The starting design was a 72-residue minibinder that laid its second helix against an acetyltransferase family protein from Cloacibacterium.

Target sequence: MEFSKLVKGFEVSEEGHKIGHIEFNIVNGVMKITHTEVDKEHSGKGIATELVKIAVEYARHKNLKVKPLCSLASHVLKKDDYSDILE

Starting design: NLPPGEALVVLARMKRQAKRLLRKIRQLRREAKRRGGRRGAAIDRRLYKMQIKTIVLIILIIEAQAEARAAQ

Predicted complex (target, then binder):
């Protein structure tokens, strides 16, 4: 699997085929995660969770706080390890 | 803009770090396979964290290279 930075997100591909992506906007030091999508054939493999975790790690490097605005991002970030970065 | 010399030093450091992480991931993947069980699972958890950090580091390297070109 290969991960690539987009203008407002990340995408994941396999053998040149897009299999999912995450969308976010960065406003006033806050990464707002608005959408997470994984192709039906690749669902249940933890790819969407991985996209969220990659986005959060990127936010840490950019000194951003994170606001989950989609259901999956909210679910992943409810765990204790993210209290330091949640807005 | 960062001075060109400082930007190149930072970029070279990031590339060395990524190479070290990729070598360690390969080593740990072989070890996880060899051990299996609870010990293999513990190694797999470490691998997962290292893979996330490595992916992000590679993204940051690509961004830094692009910014260096745009500043020329």
């Amino acid at each position: 699997m290969e991960f690539s930075k987009l203008v407002k997100g990340f995408e994941v591909s396999e053998e040149g085929h897009k299999i999912g992506h995450i969308e976010f906007n960065i406003v006033n030091g806050v990464m707002k995660i608005t959408h997470t999508e994984v192709d039906k054939e690749h669902s249940g493999k933890g790819i969407a969770t991985e996209l969220v975790k990659i986005a959060v790690e990127y936010a840490r490097h950019k000194n951003l706080k994170v606001k989950p605005l989609c259901s999956l991002a909210s679910h992943v970030l409810k765990k204790d390890d993210y209290s330091d970065i949640l807005e | 803009n960062l001075p060109p010399g400082e930007a190149l030093v930072v970029l070279a450091r990031m590339k060395r770090q990524a190479k070290r992480l990729l070598r360690k991931i390969r080593q740990l993947r072989r070890e996880a396979k060899r051990r299996g069980g609870r010990r293999g699972a513990a190694i797999d958890r470490r691998l997962y964290k290292m893979q996330i950090k490595t992916i992000v580091l590679i993204i940051l390297i690509i961004e830094a290279q692009a910014e260096a070109r745009a500043a020329q």

The binder's Ile52, Ile55, Val56 and Ile59 formed a hydrophobic strip. It covered Ile54 and Tyr58 on a target helix and reached Phe3 and Phe10 on nearby strands. At one end, binder Tyr48 rested against target Glu50 and Lys53. At the other, binder Leu60 met target Tyr58 and His61, while binder Glu63 made polar contacts with target Tyr58 and Lys62.

All structures and outcomes here were computed, and none was measured in an experiment. Each mutant was made from the best design so far, the incumbent, and compared with it.

## Mutant 1

The first changes to the binder were Tyr48 to Arg and Leu57 to Ser. The tyrosine had touched target Glu50 and Lys53, while the leucine had no steady target contact. Predicted binding was stronger, and this mutant became the incumbent.

Arg48 lay against target Lys53 despite their like charges. Hydrogen bonds appeared from binder Arg26 to the target's Met1 backbone and from binder Gln51 to target Glu50. These may have helped, but neither change could be credited alone.

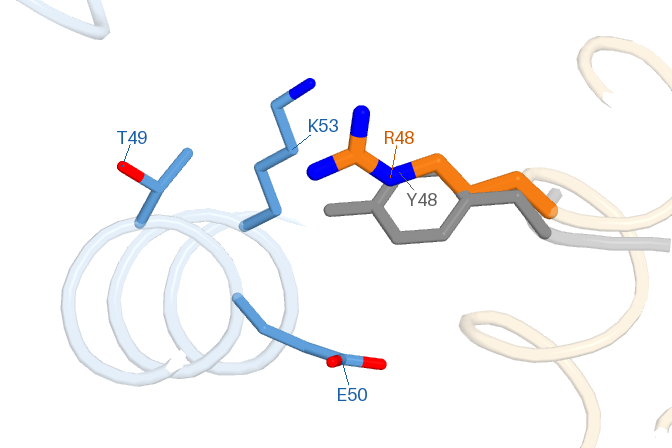
Tyr48 to Arg near target Glu50 and Lys53, with the old side chain gray, the new one orange and target residues blue. The close-ups each come from a single predicted structure, whose polar contacts are dashed; a bond that most other predictions lack is treated as absent in the text.

## Mutant 2

This mutant combined Ile55 to Leu, Leu60 to Phe and Glu63 to Arg. Ile55 had covered target Phe3 and Ile54, Leu60 had met target Tyr58 and His61, and Glu63 had bonded to target Tyr58 and Lys62. The predicted loss was large, and the incumbent stayed.

The binder could not be placed reliably. Arginine may have repelled target Lys62, or the reshaped hydrophobic residues may have fitted poorly.

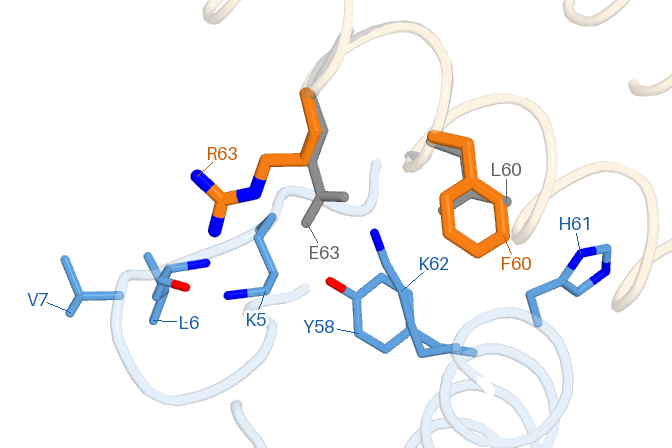
Glu63 to Arg and Leu60 to Phe, laid onto the earlier pose near target Tyr58, His61 and Lys62.

## Mutant 3

Ile55 to His changed the residue covering target Phe3 and Ile54, and Val56 to Tyr changed its neighbor over target Ile54, Glu57, Tyr58 and His61. The pair was predicted to be very harmful and was dropped.

No dependable binding arrangement emerged. A polar ring and a bulky ring may both have been awkward within the hydrophobic strip.

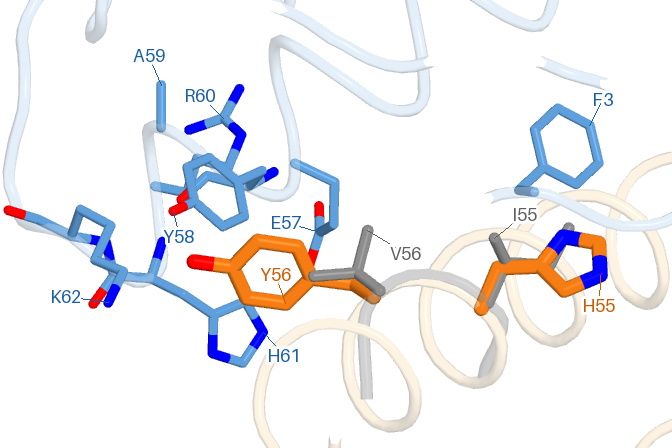
Val56 to Tyr and Ile55 to His, laid onto the earlier pose near target Phe3, Glu57 and Tyr58.

## Mutant 4

Ile62 to Gln replaced a binder residue with no lasting target contact. The modelled interaction got stronger, and the change was carried forward.

Gln62 only grazed target Phe3, Ser4 and Lys5. Removing a hydrophobic side chain from the rim may have helped, but such faint contacts explained little.

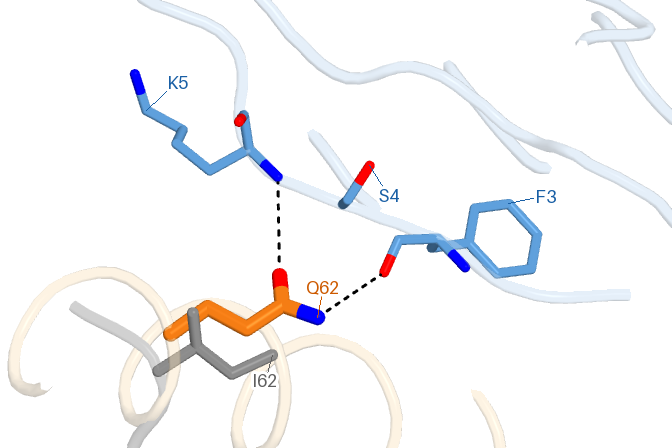
Ile62 to Gln beside target Phe3, Ser4 and Lys5.

## Mutant 5

Ile52 to Met was paired with Leu60 to Asp. The isoleucine had rested on target Lys53, Ile54 and Glu57, and the leucine on target Tyr58 and His61. The mutant was predicted to bind far more weakly and was set aside.

Met52 no longer reached target Glu57, and Asp60 traded the leucine's packing for a salt bridge to target Lys62. The binder's Arg48 and Lys53 also lost contacts, suggesting a looser fit along the helix.

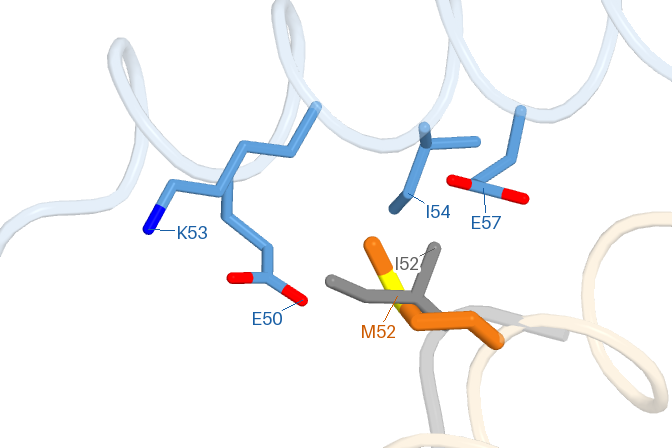
Ile52 to Met among target Glu50, Lys53, Ile54 and Glu57.

## Mutant 6

The changes were Arg26 to Met, Gln51 to Arg and Val56 to Ile. Arg26 had hydrogen-bonded to the target's Met1 backbone and Gln51 to target Glu50, while Val56 had covered target Ile54, Glu57 and Tyr58. Predicted binding was weaker, so the incumbent remained.

Arg51 formed a salt bridge with target Glu50, and Ile56 kept the valine's partners. However, Met26 made no steady contact, binder Lys53 lost target Glu57, and binder Arg48 stopped packing against target Lys53. These losses may have outweighed the new bridge.

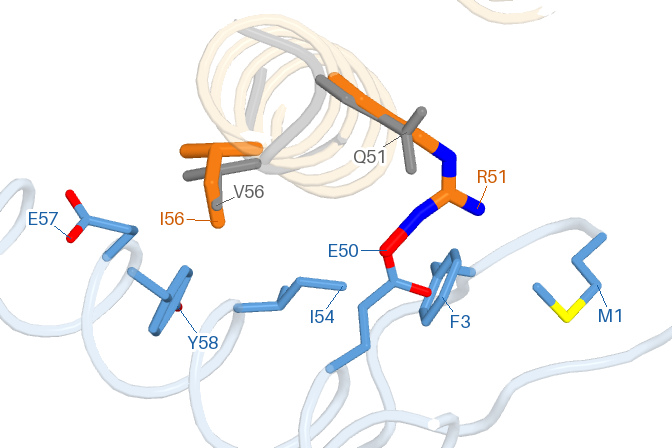
Val56 to Ile and Gln51 to Arg near target Glu50, Ile54, Glu57 and Tyr58.

## Mutant 7

Arg26 to Ile, Val56 to His and Glu63 to Asp came together. On the target, the arginine had bonded to Met1, the valine had covered Ile54, Glu57 and Tyr58, and the glutamate had engaged Lys5, Tyr58 and Lys62. The modelled interaction got much weaker, and nothing was kept.

The binder sat differently, with Ile26 on target Ile54, His56 hydrogen-bonded to target Tyr58, and Asp63 paired with target Lys8. The new bonds apparently could not make up for the original fit.

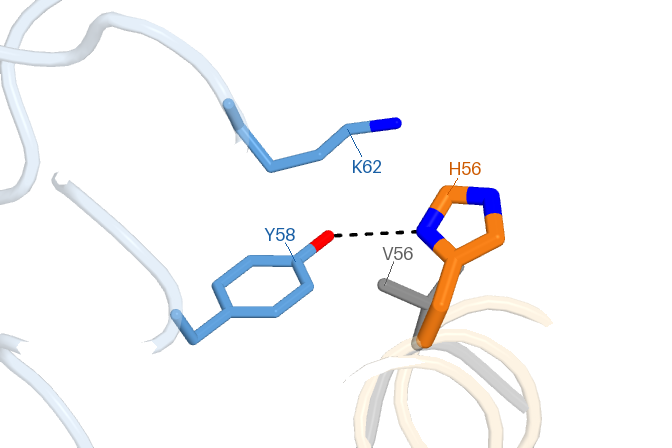
Val56 to His near target Tyr58 and Lys62, with the old binder laid onto the new pose.

## Mutant 8

Leu60 to Met altered the side chain lying against target Tyr58 and His61. It was predicted to be harmless but offered no advantage, so leucine stayed.

Methionine touched the same rings. A flexible hydrophobic residue of similar size seemed able to do the same job.

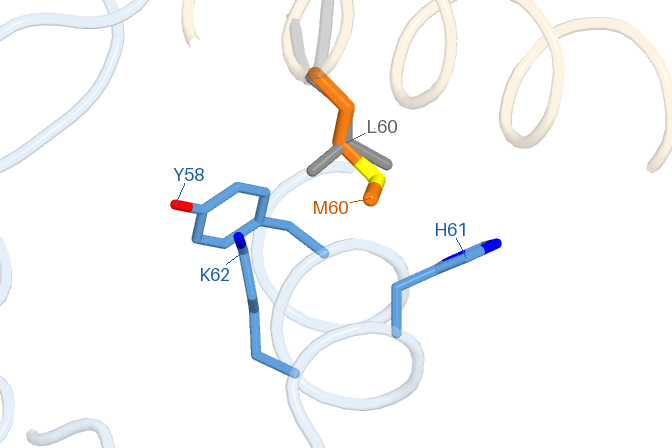
Leu60 to Met beside target Tyr58, His61 and Lys62.

## Mutant 9

Leu60 to Asp, this time alone, put a charge where leucine had met target Tyr58 and His61. The result was a predicted loss, and the change was discarded.

Asp60 hydrogen-bonded to target His61 and formed a salt bridge with target Lys62. These probably failed to repay the lost packing and the cost of taking water away from a carboxylate. The larger loss in mutant 5 suggested that Ile52 to Met had added harm there.

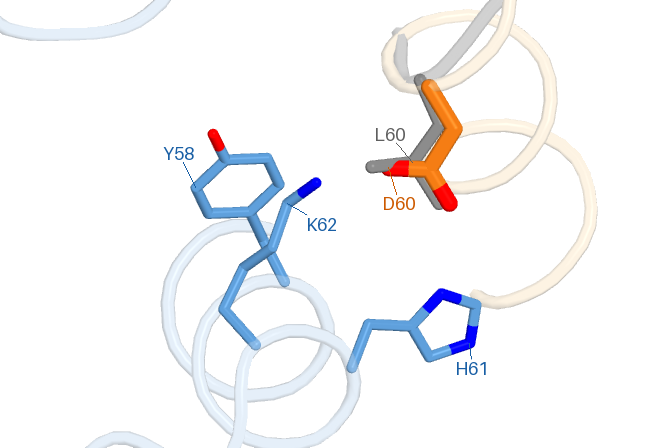
Leu60 to Asp beside target Tyr58, His61 and Lys62.

## Mutant 10

This mutant carried Arg48 to Tyr, Gln51 to Arg and Gln62 to Gly. Arg48 had lain against target Lys53, Gln51 had bonded to target Glu50, and Gln62 had brushed target Phe3, Ser4 and Lys5. It was predicted to bind more tightly and became the incumbent.

Tyr48 again covered target Glu50 and Lys53. Target Glu50 also gained a salt bridge from Arg51 and packing from binder Ile52. Gly62 made no steady contact, and binder Arg26 lost its hydrogen bond. Better charge matching plausibly contributed, though no change was isolated.

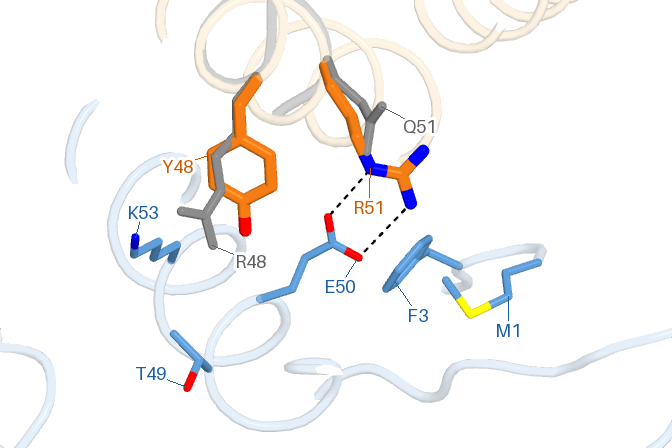
Arg48 to Tyr and Gln51 to Arg near target Glu50 and Lys53.

## Mutant 11

Ile55 to Trp, Val56 to Tyr and Ile59 to Met all lay in the hydrophobic strip. Together, the old residues had covered target Phe3, Phe10, Ile54, Glu57 and Tyr58. Predicted binding was far weaker, and the incumbent held.

Each replacement reached further across the target: Trp55 to Met1 and Glu2, Tyr56 to His61, and Met59 to the strand around Ser4. Yet binder Ile52 and Lys53 lost packing on target Glu57, and binder positions 59 and 60 lost target Tyr58. The added bulk probably propped the helices apart.

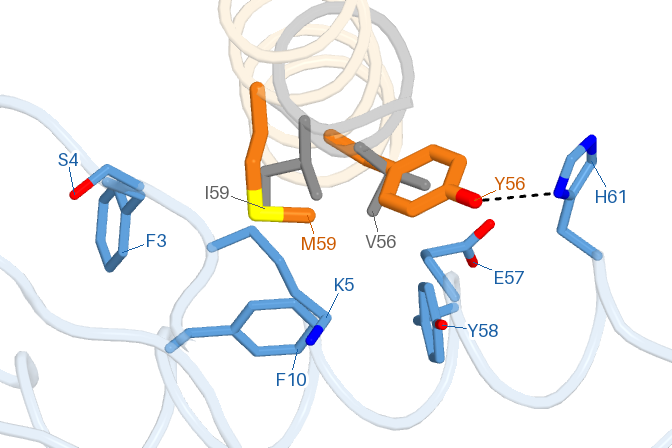
Ile59 to Met and Val56 to Tyr near target Phe3, Phe10, Tyr58 and His61.

## Mutant 12

Tyr48 to Glu replaced the ring resting on target Glu50 and Lys53. Predicted binding was about the same, and tyrosine was retained.

Glu48 formed a salt bridge with target Lys53. At this end of the interface, a charge pair could apparently stand in for aromatic packing.

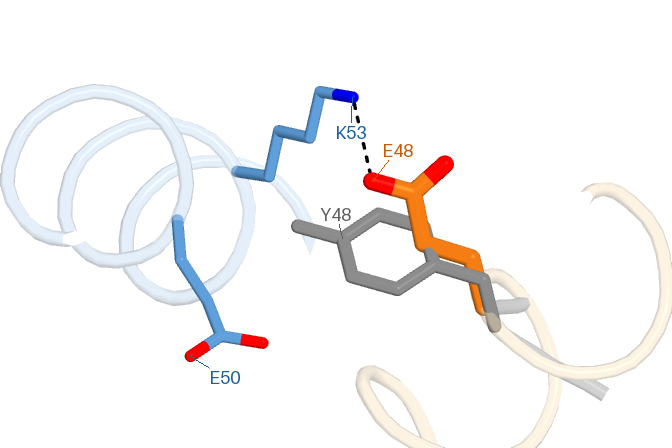
Tyr48 to Glu beside target Glu50 and Lys53.

## Mutant 13

Tyr48 to Glu returned with Ile52 to Gln and Val56 to Tyr. The old residues had run along target Glu50, Lys53, Ile54, Glu57 and Tyr58. The combination was predicted to be very harmful and was not adopted.

The binder's placement was too uncertain to show contacts. Since Glu48 alone had been tolerated, suspicion fell on the polar residue at 52, the large ring at 56, or both.

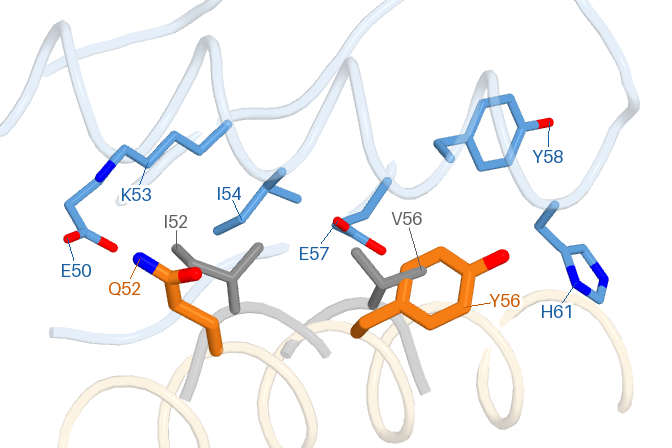
Val56 to Tyr and Ile52 to Gln near target Lys53, Ile54, Glu57 and Tyr58.

## Mutant 14

Val56 to Phe was the sole change, at the residue covering target Ile54, Glu57 and Tyr58. The predicted loss was large, so valine stayed.

Phe56 reached target His61 but left target Ile54. Binder Ile52 and Lys53 lost packing on target Glu57, and binder Ile59 shifted from target Tyr58 toward Phe3. Because phenylalanine is also hydrophobic, size and shape were the likely problem, consistent with the mutants carrying tyrosine here.

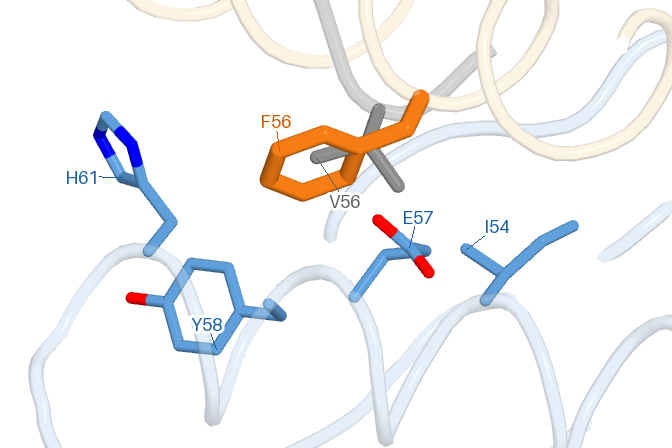
Val56 to Phe among target Ile54, Glu57, Tyr58 and His61.

## Mutant 15

Ile59 to Trp enlarged the residue touching target Phe10 and Tyr58. The mutant was predicted to bind much more weakly and was dropped.

Trp59 contacted target Phe3, Lys5, Phe10 and Ile54 and hydrogen-bonded to the Phe3 backbone, but lost target Tyr58. A compact fit against that tyrosine seemed to matter more than a wider reach.

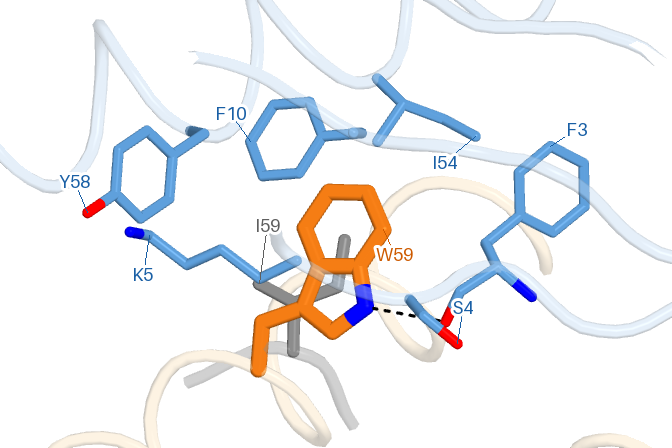
Ile59 to Trp near target Phe3, Phe10, Ile54 and Tyr58.

## Mutant 16

Leu60 to Val accompanied Glu63 to Val. The leucine had touched target Tyr58 and His61, while the glutamate had a hydrogen bond to target Tyr58 and a salt bridge to target Lys62. The modelled interaction was essentially unchanged, and the incumbent remained.

Val60 kept the leucine's partners, and Val63 leaned on target Lys5. Binder Lys19 paired with target Glu2, and binder Ile59 reached target Phe3. Either the glutamate's bonds contributed little or these contacts compensated.

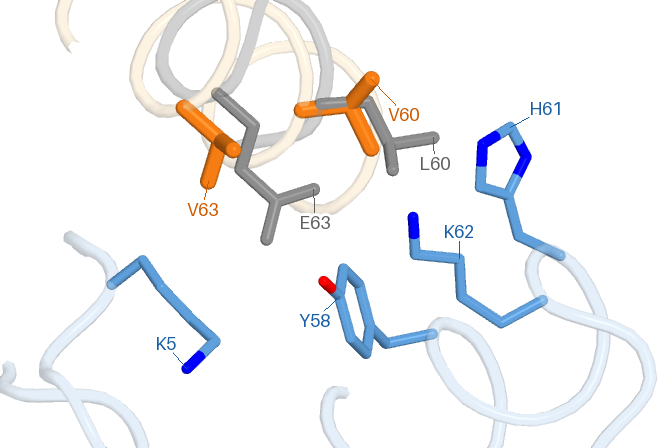
Leu60 to Val and Glu63 to Val near target Lys5, Tyr58, His61 and Lys62.

## Mutant 17

Ala42 to Glu added a charge at a second-helix position with no stable target contact. It was predicted to be harmless, without a gain, and was not kept.

Glu42 found no partner either, probably because it lay too far from the target.

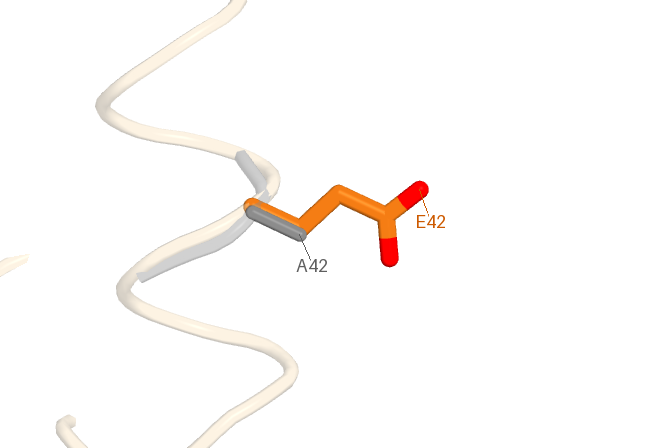
Ala42 to Glu, with no target residue close enough to be drawn.

## Mutant 18

Ile52 to Gln was combined with Glu63 to Lys. The isoleucine had nestled among target Glu50, Lys53, Ile54 and Glu57, and the glutamate had bonded to target Tyr58 and Lys62. Predicted binding was much weaker, and both changes were discarded.

Gln52 retained only target Glu57, while Lys63 merely skimmed target Lys5. Binder Ile59 gained contacts, but binder Tyr48, Lys53 and Val56 lost some. Lost hydrophobic cover of target Ile54 was a plausible cause, although the charge reversal could have contributed.

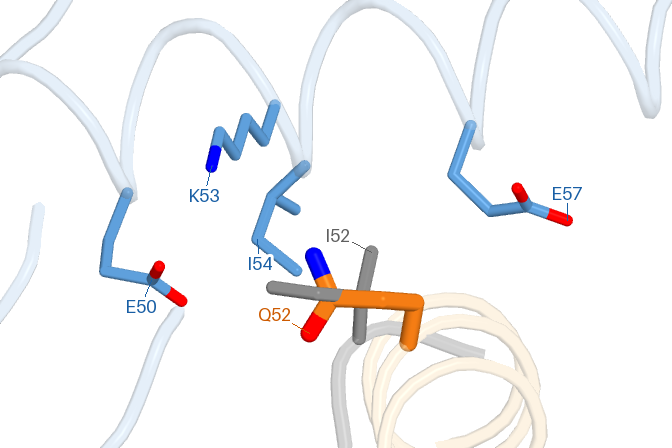
Ile52 to Gln among target Glu50, Lys53, Ile54 and Glu57.

## Mutant 19

Arg26 to Tyr changed a first-helix residue that no longer held the target steadily. Predicted binding stayed about level, and arginine remained.

Tyr26 also made no lasting contact, suggesting that this position contributed little in the incumbent.

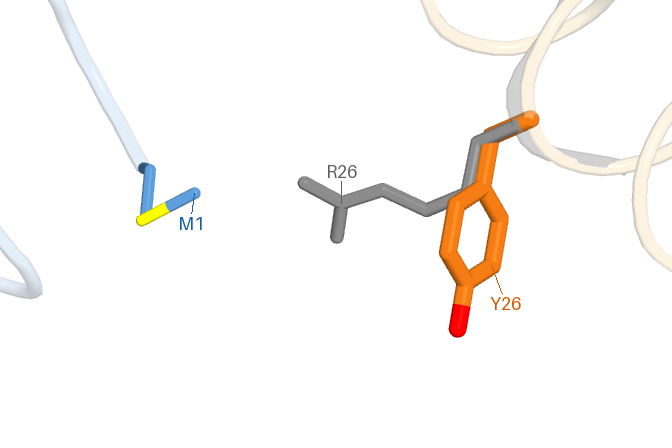
Arg26 to Tyr near target Met1.

## The resulting design

The best design overall was mutant 10: NLPPGEALVVLARMKRQAKRLLRKIRQLRREAKRRGGRRGAAIDRRLYKMRIKTIVSIILIGEAQAEARAAQ

It was predicted to bind far more tightly than the start, with a confidently modelled interface. Its net changes were Gln51 to Arg, Leu57 to Ser and Ile62 to Gly. Of these, only Arg51 steadily touched the target, so direct contacts explained the gain only in part.

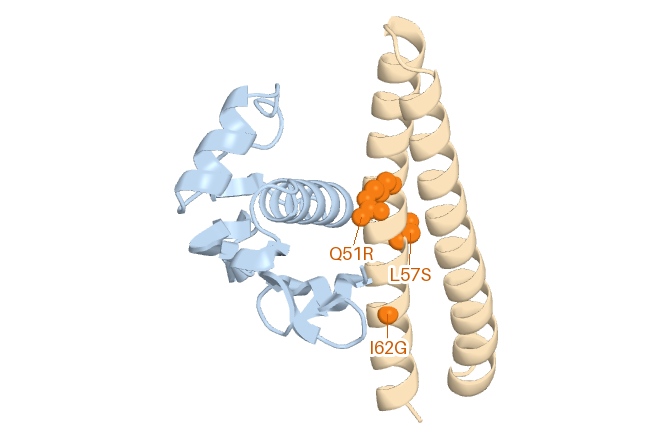
The final complex, with the target pale blue, the binder pale orange and side chains that differ from the start as orange spheres.

Around the edge of the interface, the predictions favored complementary charges: the best design paired binder Arg51 with target Glu50 and binder Lys53 with target Glu57. Binder position 48 accepted tyrosine or glutamate. Position 60 suited leucine, methionine or valine better than aspartate. Glu63 could give way to valine alongside Val60, whereas positive residues at 63 appeared only in combinations with large predicted losses.

At the center, the predictions favored compact, branched hydrophobic side chains: binder Ile52, Ile55, Val56 and Ile59 over target Phe3, Phe10, Ile54 and Tyr58. Every mutant that altered this strip was predicted to bind more weakly, although only positions 56 and 59 were changed alone. The changes to avoid were large aromatic rings at those two positions and, less certainly, polar residues within the strip, even when they offered new contacts.